# Mutations in a nanobody designed against methionine–tRNA ligase

The target was the tRNA-binding domain of methionine–tRNA ligase from Clostridium acetobutylicum.

Target sequence: DVDKLDLRVVKVLECEPVKKSKKLLKLKVELGGEERQVLSGISQFYKPEDLIGKKVVLVANLKPAKLMGQLSQGMILAVATDDDSKLYTLDIPEDIPTGSIVR

Starting nanobody, numbered sequentially along the chain: QVQLVESGGGSVQAGGSLRLSCAASGSISSFNAMAWFRQAPGKGREGVAVIDSDGTFADAVKGRFTISQDNAKNTLYLQMNSLKPEDTAMYYCAATTRRFSLYLFSRLDNWDYWGQGTQVTVSS

This is the structural model for those sequences.
Amino acid sequence: DVDKLDLRVVKVLECEPVKKSKKLLKLKVELGGEERQVLSGISQFYKPEDLIGKKVVLVANLKPAKLMGQLSQGMILAVATDDDSKLYTLDIPEDIPTGSIVR
Amino acid sequence: QVQLVESGGGSVQAGGSLRLSCAASGSISSFNAMAWFRQAPGKGREGVAVIDSDGTFADAVKGRFTISQDNAKNTLYLQMNSLKPEDTAMYYCAATTRRFSLYLFSRLDNWDYWGQGTQVTVSS
């Protein structure tokens, strides 16, 4: 049995900054009919209103972790320049359903 | 040169508490992040908690350990409460100047500097 990354399309339903963190956003995402809470360190590059409604890519099979005491059930994929001056999520067109597998 | 020296380990009964300290020879504000790792006999080194220079922290933990730092004293702390025998391990301080996702802090290749460790033993 081979463990593989499970990459799925999700839609951002809710997004808010995390108190006392300059980097974290707390997201509620929809994954093929279920919701998950996910913490992402992209707040220096995205405001909540920029993310709500977007479809992005989630690593869906990571062990949960706590960031600033908040449970995170996955990691949003992003690309960044080596100096971290630019960062972008991997954006998915609206006509692809949430829960779709990235292959 | 950067040196990290851990202290505060020792033996404690289950349910007890310990506070680990990690003293740095240089300013800890120059690091992007610092972390505590642990390694039980026969097992790999695993991340316990991480804190970055902005105070954002993460852990894989069940709510019993708290990481913090004091820039004026150049010291990283780990407050360990409600200790259990499975917490018995060598505990290591680590630091890096590189940026990375805090969700992935347990990846050993993120960390440039390591202390020599302090032993924590929890008896039942």
């Amino acid at each position: 049995d081979v463990d593989k990354l499970d990459l799925r399309v999700v839609k951002v339903l809710e997004c808010e900054p995390v108190k006392k963190s300059k980097k974290l956003l707390k997201l509620k995402v929809e994954l093929g009919g279920e919701e998950r809470q996910v913490l992402s360190g992209i707040s220096q590059f995205y405001k909540p209103e920029d993310l709500i409604g977007k479809k992005v890519v989630l690593v869906a099979n990571l062990k949960p972790a706590k960031l600033m005491g908040q449970l995170s059930q996955g990691m949003i994929l992003a690309v960044a320049t080596d100096d971290d001056s630019k960062l972008y999520t991997l954006d998915i067109p609206e006509d692809i359903p949430t829960g779709s597998i990235v292959r | 040169q950067v040196q990290l020296v851990e202290s505060g380990g020792g033996s404690v009964q289950a349910g007890g508490s310990l506070r680990l300290s990690c003293a740095a020879s240089g300013s800890i504000s120059s690091f992007n992040a610092m972390a505590w790792f642990r390694q039980a006999p026969g097992k790999g080194r695993e991340g316990v908690a991480v804190i970055d220079s902005d105070g954002t922290f993460a852990d894989a933990v069940k709510g019993r350990f708290t990481i913090s730092q004091d820039n004026a004293k150049n010291t990283l702390y780990l407050q360990m409460n409600s200790l259990k025998p499975e917490d018995t391990a060598m505990y290591y301080c680590a630091a890096t100047t590189r940026r990375f996702s805090l969700y992935l802090f347990s990846r050993l290749d993120n960390w440039d500097y390591w202390g020599q460790g302090t032993q924590v033993t929890v008896s039942s």

All structures and effects on binding reported here were computed, and none was measured in an experiment.

## Trial 1: Phe57 to Val

Binder Phe57, in CDR2, lay against target Met68 and shared a backbone-to-backbone hydrogen bond with it. Its mutation to Val was predicted to be neutral. Valine preserved both interactions, suggesting that an aromatic ring was not required here. The starting design remained the parent, the best design so far and the basis for the next mutation.

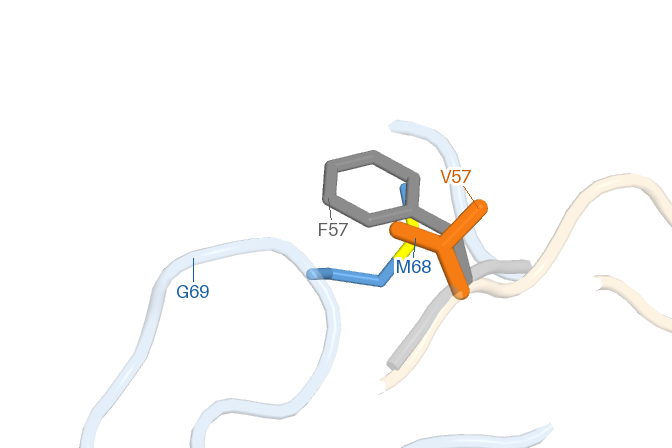
Phe57 to Val near target Met68 and Gly69, with the old side chain in gray, the new one in orange and target residues in blue. Dashes in these pictures mark polar contacts in a single prediction; the text counts only contacts that most of the models share.

## Trial 2: Asp59 to Lys

Asp59 of CDR2, whose backbone was hydrogen-bonded to that of target Lys66, was changed to Lys. The mutation was expected to help binding, and the variant became the parent. The backbone bond persisted, and binder Val61, in the framework, now rested against target Lys66. Charge attraction could hardly explain a gain from placing one lysine near another, so the benefit may have come from a small adjustment of the neighbouring chain.

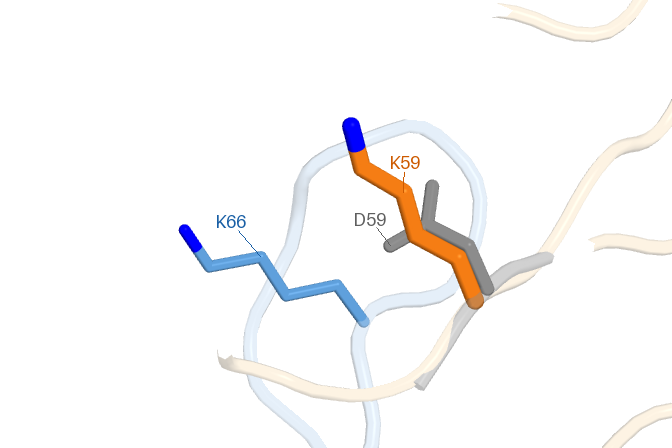
Asp59 to Lys, shown with target Lys66.

## Trial 3: Phe57 to Glu

Binder Phe57, with its backbone bond and side-chain contact to target Met68, was next replaced by Glu. Predicted binding was essentially unchanged, and the parent was retained. Both interactions survived, probably because the methylene groups of glutamate could cover some of the methionine while the carboxylate stayed in solvent.

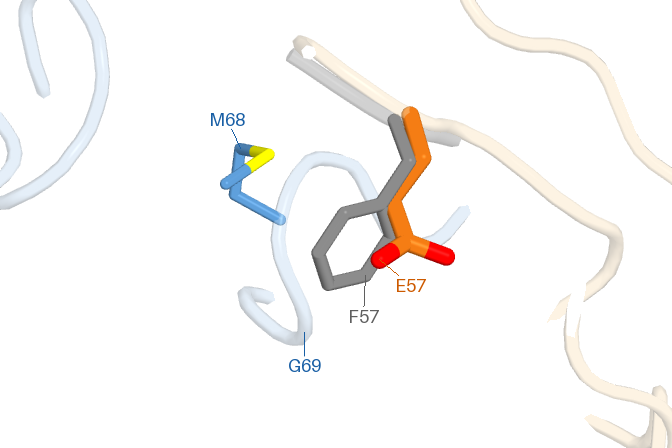
Phe57 to Glu beside target Met68 and Gly69.

## Trial 4: Thr56 to Phe

In CDR2, Thr56 formed a hydrogen bond with target Ser21 and nestled against target Leu24 and Met68. Substituting Phe was predicted to be strongly deleterious, and the mutation was discarded. The variant could not be placed reliably on the target. Phenylalanine has no side-chain group to bond with the serine, and its ring was probably too bulky for the space.

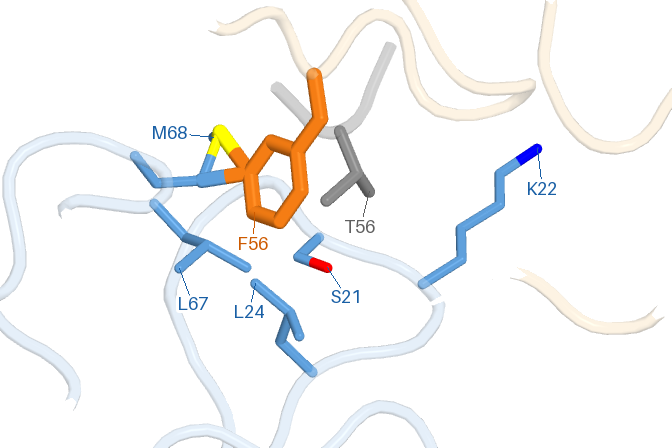
Thr56 to Phe among target Ser21, Leu24, Leu67 and Met68.

## Trial 5: Tyr103 to Phe

Tyr103, in CDR3, lay against target Leu62, Lys63, Ala65, Ser72 and Gly74, and made hydrogen bonds to the backbone of Lys63, Ser72 and Gly74. Removing its hydroxyl by mutation to Phe had no appreciable predicted effect, so the parent kept Tyr.

The ring held its contacts except that with target Lys63, but the hydrogen bonds disappeared. Elsewhere, binder Asp54 came to rest against target Lys23, while binder Thr56 lost its bond to Ser21 and binder Val61 its contact with Lys66. Nonpolar packing therefore seemed to matter more at position 103 than the hydroxyl did.

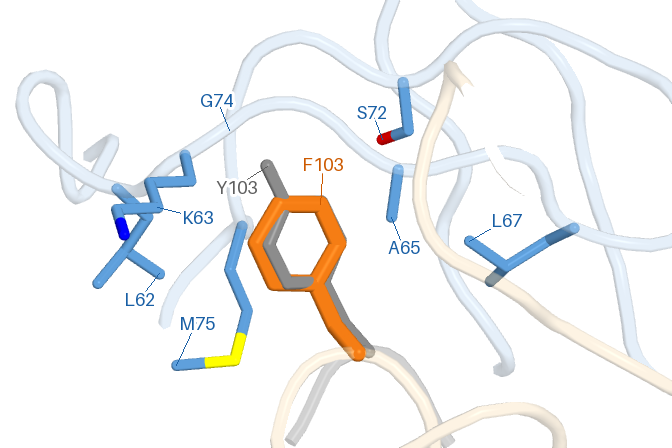
Tyr103 to Phe, surrounded by target Leu62, Lys63, Ala65, Ser72 and Gly74.

## Trial 6: Tyr103 to Lys

The same binder tyrosine, seated between target Leu62, Ala65 and Gly74, was changed to Lys. This was expected to hurt binding severely and was not carried forward. No dependable model of the complex emerged. A likely cause was the cost of burying a positive charge in a largely nonpolar pocket with no acidic partner.

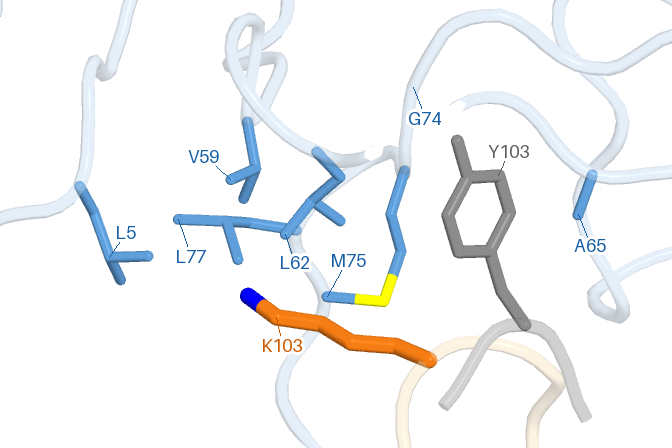
Tyr103 to Lys, overlaid on the parent's pose, with target Leu62, Ala65, Gly74 and Met75.

## Trial 7: Ser101 to Leu

Ser101 of CDR3 only grazed target Met75. Its mutation to Leu was predicted to be highly deleterious, and Ser was kept. The variant's position on the target was left uncertain, a result that the serine's faint contact did not explain. A small or polar residue may have been important to the shape of the loop.

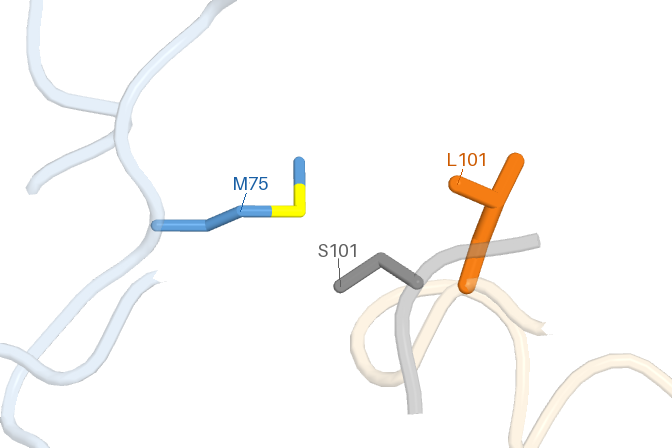
Ser101 to Leu, superimposed on the parent's pose near target Met75.

## Trial 8: Phe57 to Ser

Serine was tried in place of binder Phe57, which covered target Met68 and bonded to its backbone. The change was expected to hurt, and the parent stood. The backbone bond remained, but the packing against the methionine was gone. Since Val and Glu had both kept that packing, the position appeared to need enough carbon to reach Met68, whether aromatic or not.

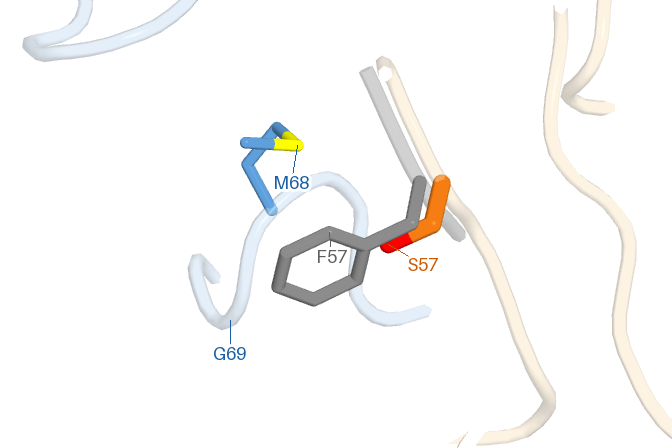
Phe57 to Ser next to target Met68 and Gly69.

## Trial 9: Asp52 to Glu

Asp52, in CDR2, formed a salt bridge with target Lys23. Lengthening it to Glu was predicted to weaken binding greatly, and the mutation was dropped. Although the charge was conserved, no reliable binding arrangement was found. The extra methylene may have displaced the carboxylate from the lysine or disturbed the loop around it.

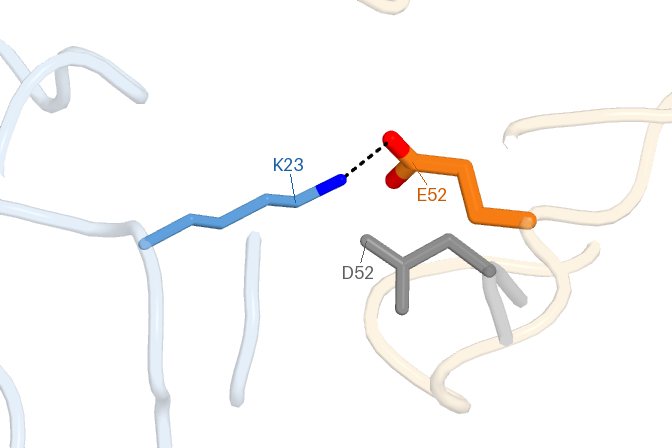
Asp52 to Glu, shown with target Lys23.

## Trial 10: Gly55 to Thr

Gly55 of CDR2, which made only a glancing contact with target Met68, was mutated to Thr. The predicted effect was strongly deleterious, leaving the parent in place. The variant had no well-defined placement on the target. Glycine can adopt backbone angles that are unfavorable for other residues, and the turn between binder Asp54 and Thr56 may have depended on this freedom.

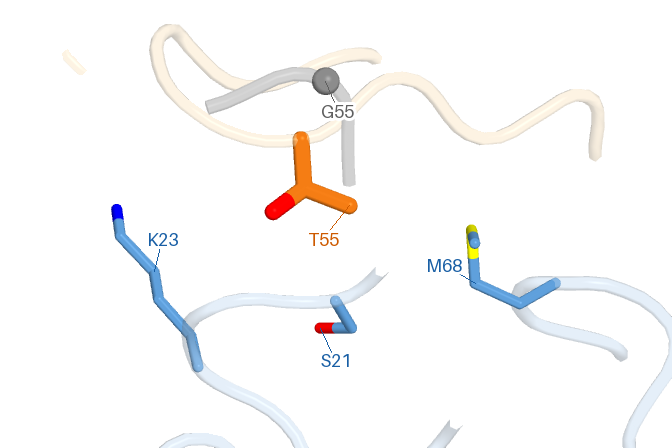
Gly55 to Thr near target Ser21, Lys23 and Met68.

## Trial 11: Leu104 to Glu

Leu104, in CDR3, leaned on target Met75. Replacing it with Glu was expected to hurt binding, so Leu was retained. The glutamate hardly reached the methionine, and a charged group was presumably a poor substitute for leucine against this nonpolar surface.

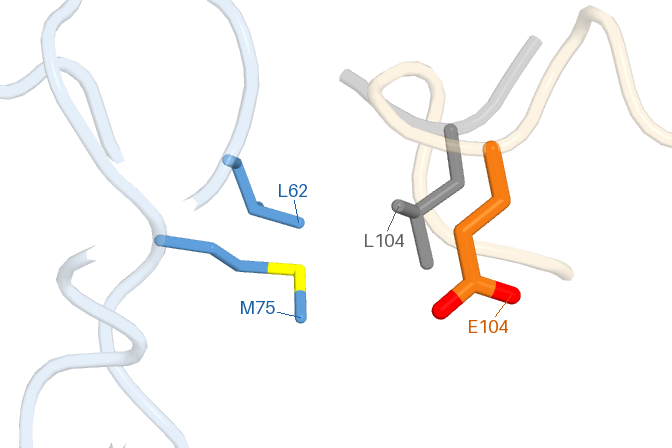
Leu104 to Glu beside target Leu62 and Met75.

## Trial 12: Thr56 to Tyr

Binder Thr56, bonded to target Ser21 and in contact with Leu24 and Met68, was changed to Tyr. A large loss of binding was predicted, and the variant was set aside. As with Phe, the complex could not be modelled with confidence. Tyrosine does carry a hydroxyl, but at the far end of a large ring, where it was unlikely to stand in for that of threonine.

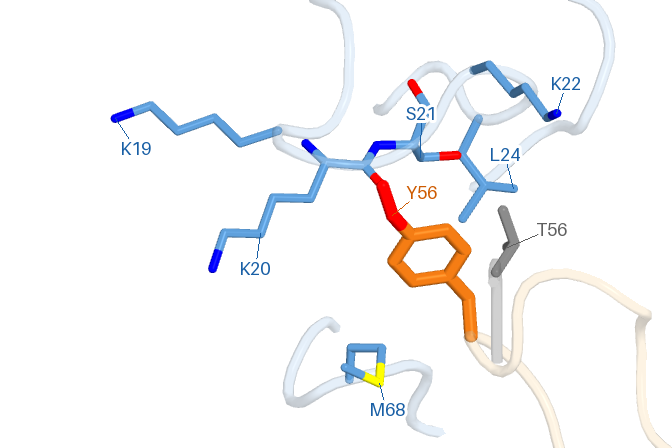
Thr56 to Tyr among target Lys20, Ser21, Leu24 and Met68.

## Trial 13: Gly55 to Val

Valine was introduced at binder Gly55, at the fringe of target Met68. This mutation was expected to hurt badly and was not adopted. No trustworthy complex was obtained. Polar Thr and nonpolar Val had thus fared alike, which pointed to strain from a β-branched residue in the turn, although any side chain might have caused the same difficulty.

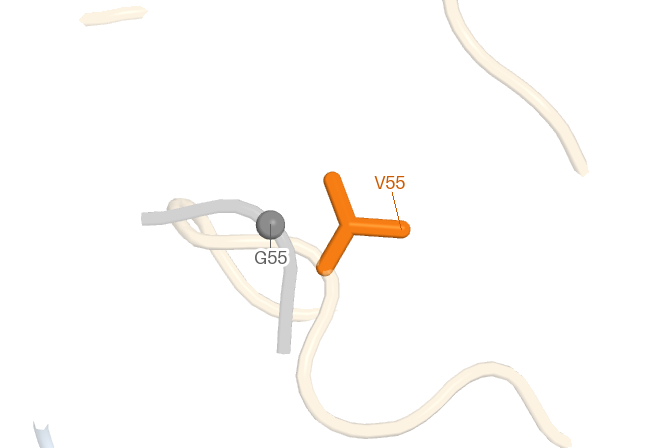
Gly55 to Val, with no target residue close enough to be drawn.

## Trial 14: Ser101 to Trp

Binder Ser101, in marginal contact with target Met75, was replaced by Trp. The mutation was predicted to be deleterious, and the parent was unchanged. Tryptophan did pack against the methionine, so the contacts did not account for the loss. Nor did size alone, because the smaller Leu had fared worse still. Both residues may have disturbed CDR3 in different ways.

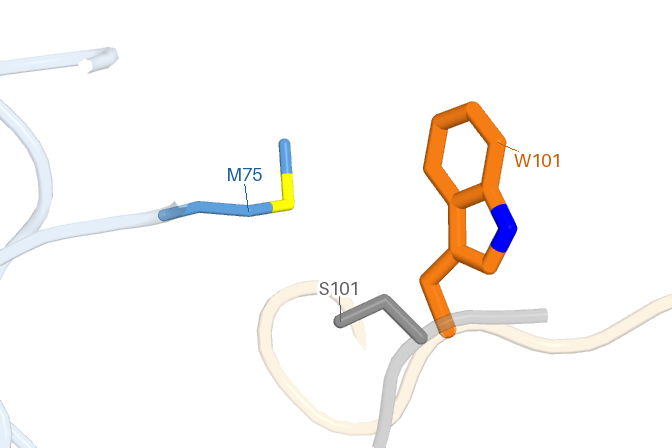
Ser101 to Trp, shown with target Met75.

## Trial 15: Asp52 to Gln

Binder Asp52, the salt-bridge partner of target Lys23, was mutated to Gln. This was expected to hurt considerably, and Asp stayed. The variant lacked a credible position on the target. Glutamine is both uncharged and longer than aspartate, and since Glu had also been poorly tolerated, the short reach of Asp was probably important, with charge alone being insufficient.

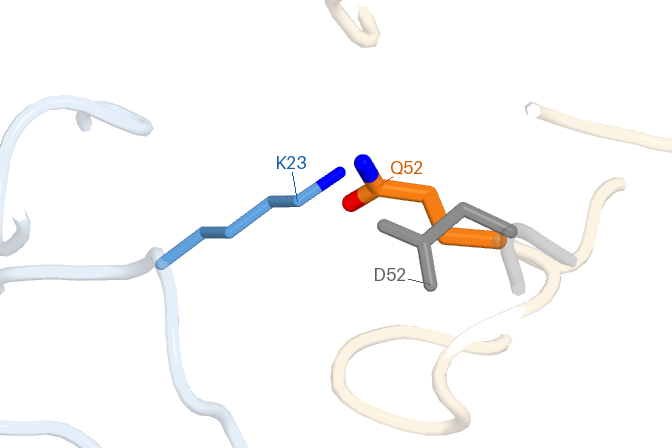
Asp52 to Gln, overlaid on the parent's pose near target Lys23.

## Trial 16: Thr56 to Asp

Aspartate was substituted for binder Thr56, which bonded to target Ser21 and touched Leu24 and Met68. The mutation was predicted to be beneficial, and this variant, which also carried Lys59, became the parent.

Asp56 kept the hydrogen bond, lay against target Ser21 and Met68, and added a salt bridge to target Lys23, although the Leu24 contact was absent. A short acidic side chain apparently fitted where the aromatic rings had not, and joined binder Asp52 and Asp54 around the lysine.

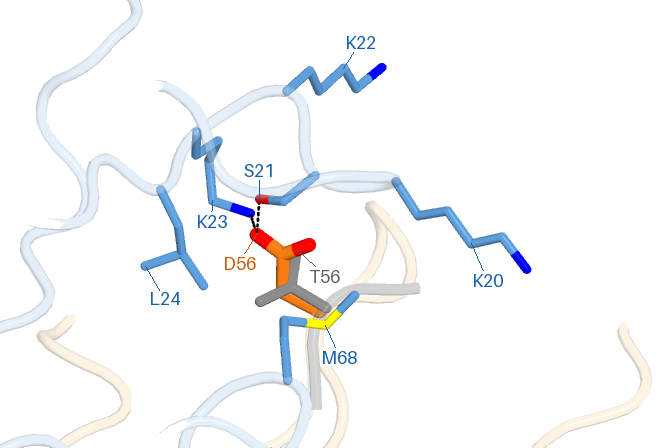
Thr56 to Asp among target Ser21, Lys23, Leu24 and Met68.

## Trial 17: Leu104 to Gly

The side chain of binder Leu104, which rested on target Met75, was removed by mutation to Gly. The change was expected to hurt and was not kept. Position 104 no longer made any consistent contact. Binder Leu102 and Tyr103 gained contact with target Leu67, while Tyr103 lost its packing on target Lys63 and Ala65. Together with the Glu result, this suggested that leucine supplied useful nonpolar contact and may also have steadied the loop.

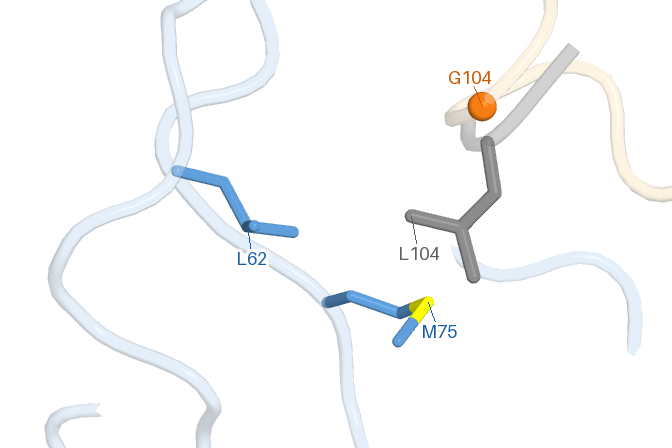
Leu104 to Gly next to target Leu62 and Met75.

## Trial 18: Asp56 to Leu

Binder Asp56, which bonded to target Ser21, paired with Lys23 and touched Met68, was changed to Leu. The prediction was strongly deleterious, so the parent kept Asp. Leucine lay against target Lys23 and Met68 but formed neither the hydrogen bond nor the salt bridge. Because Leu and Asp have similar shapes, the loss most likely reflected the missing polar interactions.

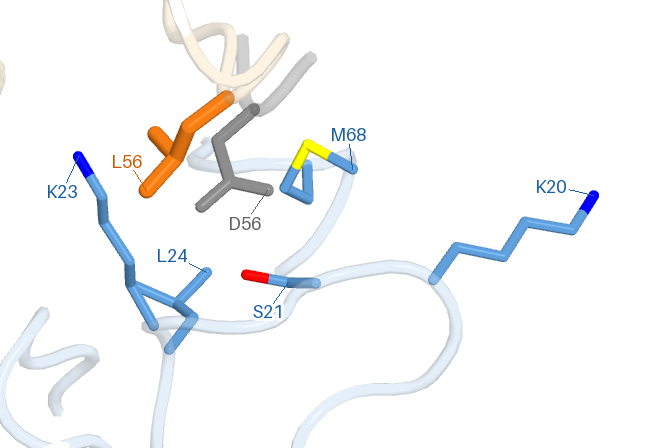
Asp56 to Leu near target Ser21, Lys23, Leu24 and Met68.

## Trial 19: Tyr103 to Met

Binder Tyr103, which filled the pocket around target Leu62 and Ala65 and bonded to the backbone of Lys63, Ser72 and Gly74, was mutated to Met. The mutation was expected to help and was carried forward.

Methionine gave up the hydrogen bonds and the Lys63 contact, but packed against target Leu62, Ala65, Leu67, Ser72 and Gly74. In addition, binder Ser101 settled onto target Met75 and binder Leu102 onto target Leu67. A flexible, uncharged side chain may have fitted the pocket better than a rigid ring and let the loop sit closer, without the burial of charge that Lys would have required.

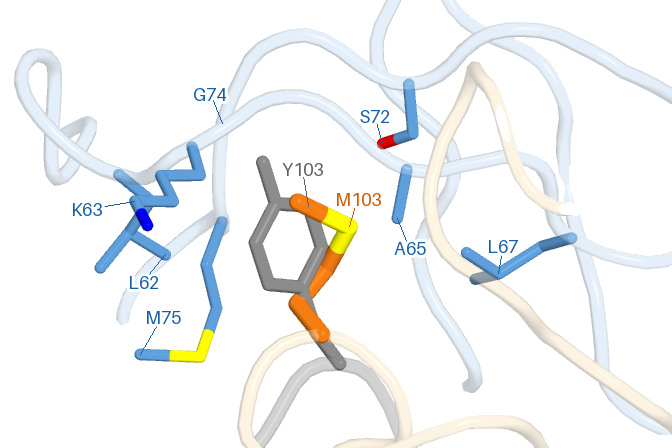
Tyr103 to Met, surrounded by target Leu62, Ala65, Leu67, Ser72 and Gly74.

## The final design

The best design combined Asp59 to Lys, Thr56 to Asp and Tyr103 to Met. It was predicted to bind far better than the starting nanobody, and its interface was modelled with confidence.

Final sequence: QVQLVESGGGSVQAGGSLRLSCAASGSISSFNAMAWFRQAPGKGREGVAVIDSDGDFAKAVKGRFTISQDNAKNTLYLQMNSLKPEDTAMYYCAATTRRFSLMLFSRLDNWDYWGQGTQVTVSS

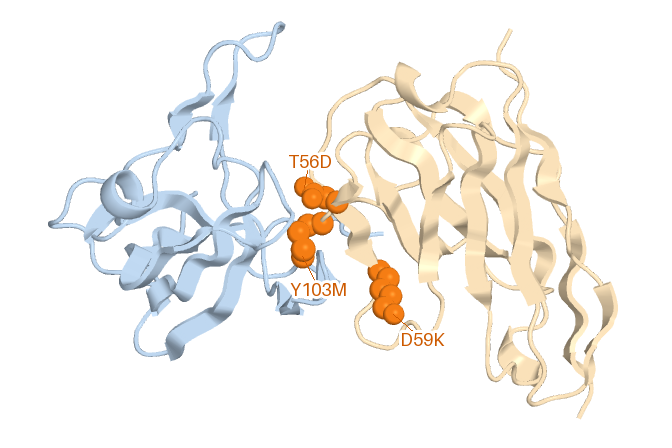
The final complex, with the target in pale blue, the binder in pale orange and the side chains that differ from the start as orange spheres.

## What the target wants from a binder

The predictions favored short acidic side chains in CDR2 around target Lys23. Binder Asp52, Asp54 and Asp56 all formed salt bridges with it in the final model, where Asp56 also bonded to target Ser21 and touched Leu24 and Met68. Longer residues at 52, aromatic or leucine side chains at 56 and β-branched replacements for Gly55 were all strongly disfavored.

Along target Lys66 to Met68, the favored binder paired backbone with backbone through positions 57 and 59, with Ala58 against target Leu67 and Val61 against target Pro64 and Ala65. Position 57 needed a side chain able to reach Met68, which Phe, Val and Glu supplied and Ser did not. At 59, Lys was preferred to Asp for reasons that remained unclear.

In CDR3, the predictions favored uncharged packing against target Leu62, Ala65, Leu67 and Met75. Met was the best residue tried at binder position 103, where Tyr and Phe were acceptable and Lys was strongly disfavored. Leu was preferred to Glu or Gly at 104, and Ser to the bulkier Leu or Trp at 101. Binder Arg99, which formed a salt bridge with target Asp84, and Leu102, which rested on target Leu67, also belonged to the modelled interface, although neither was tested by mutation.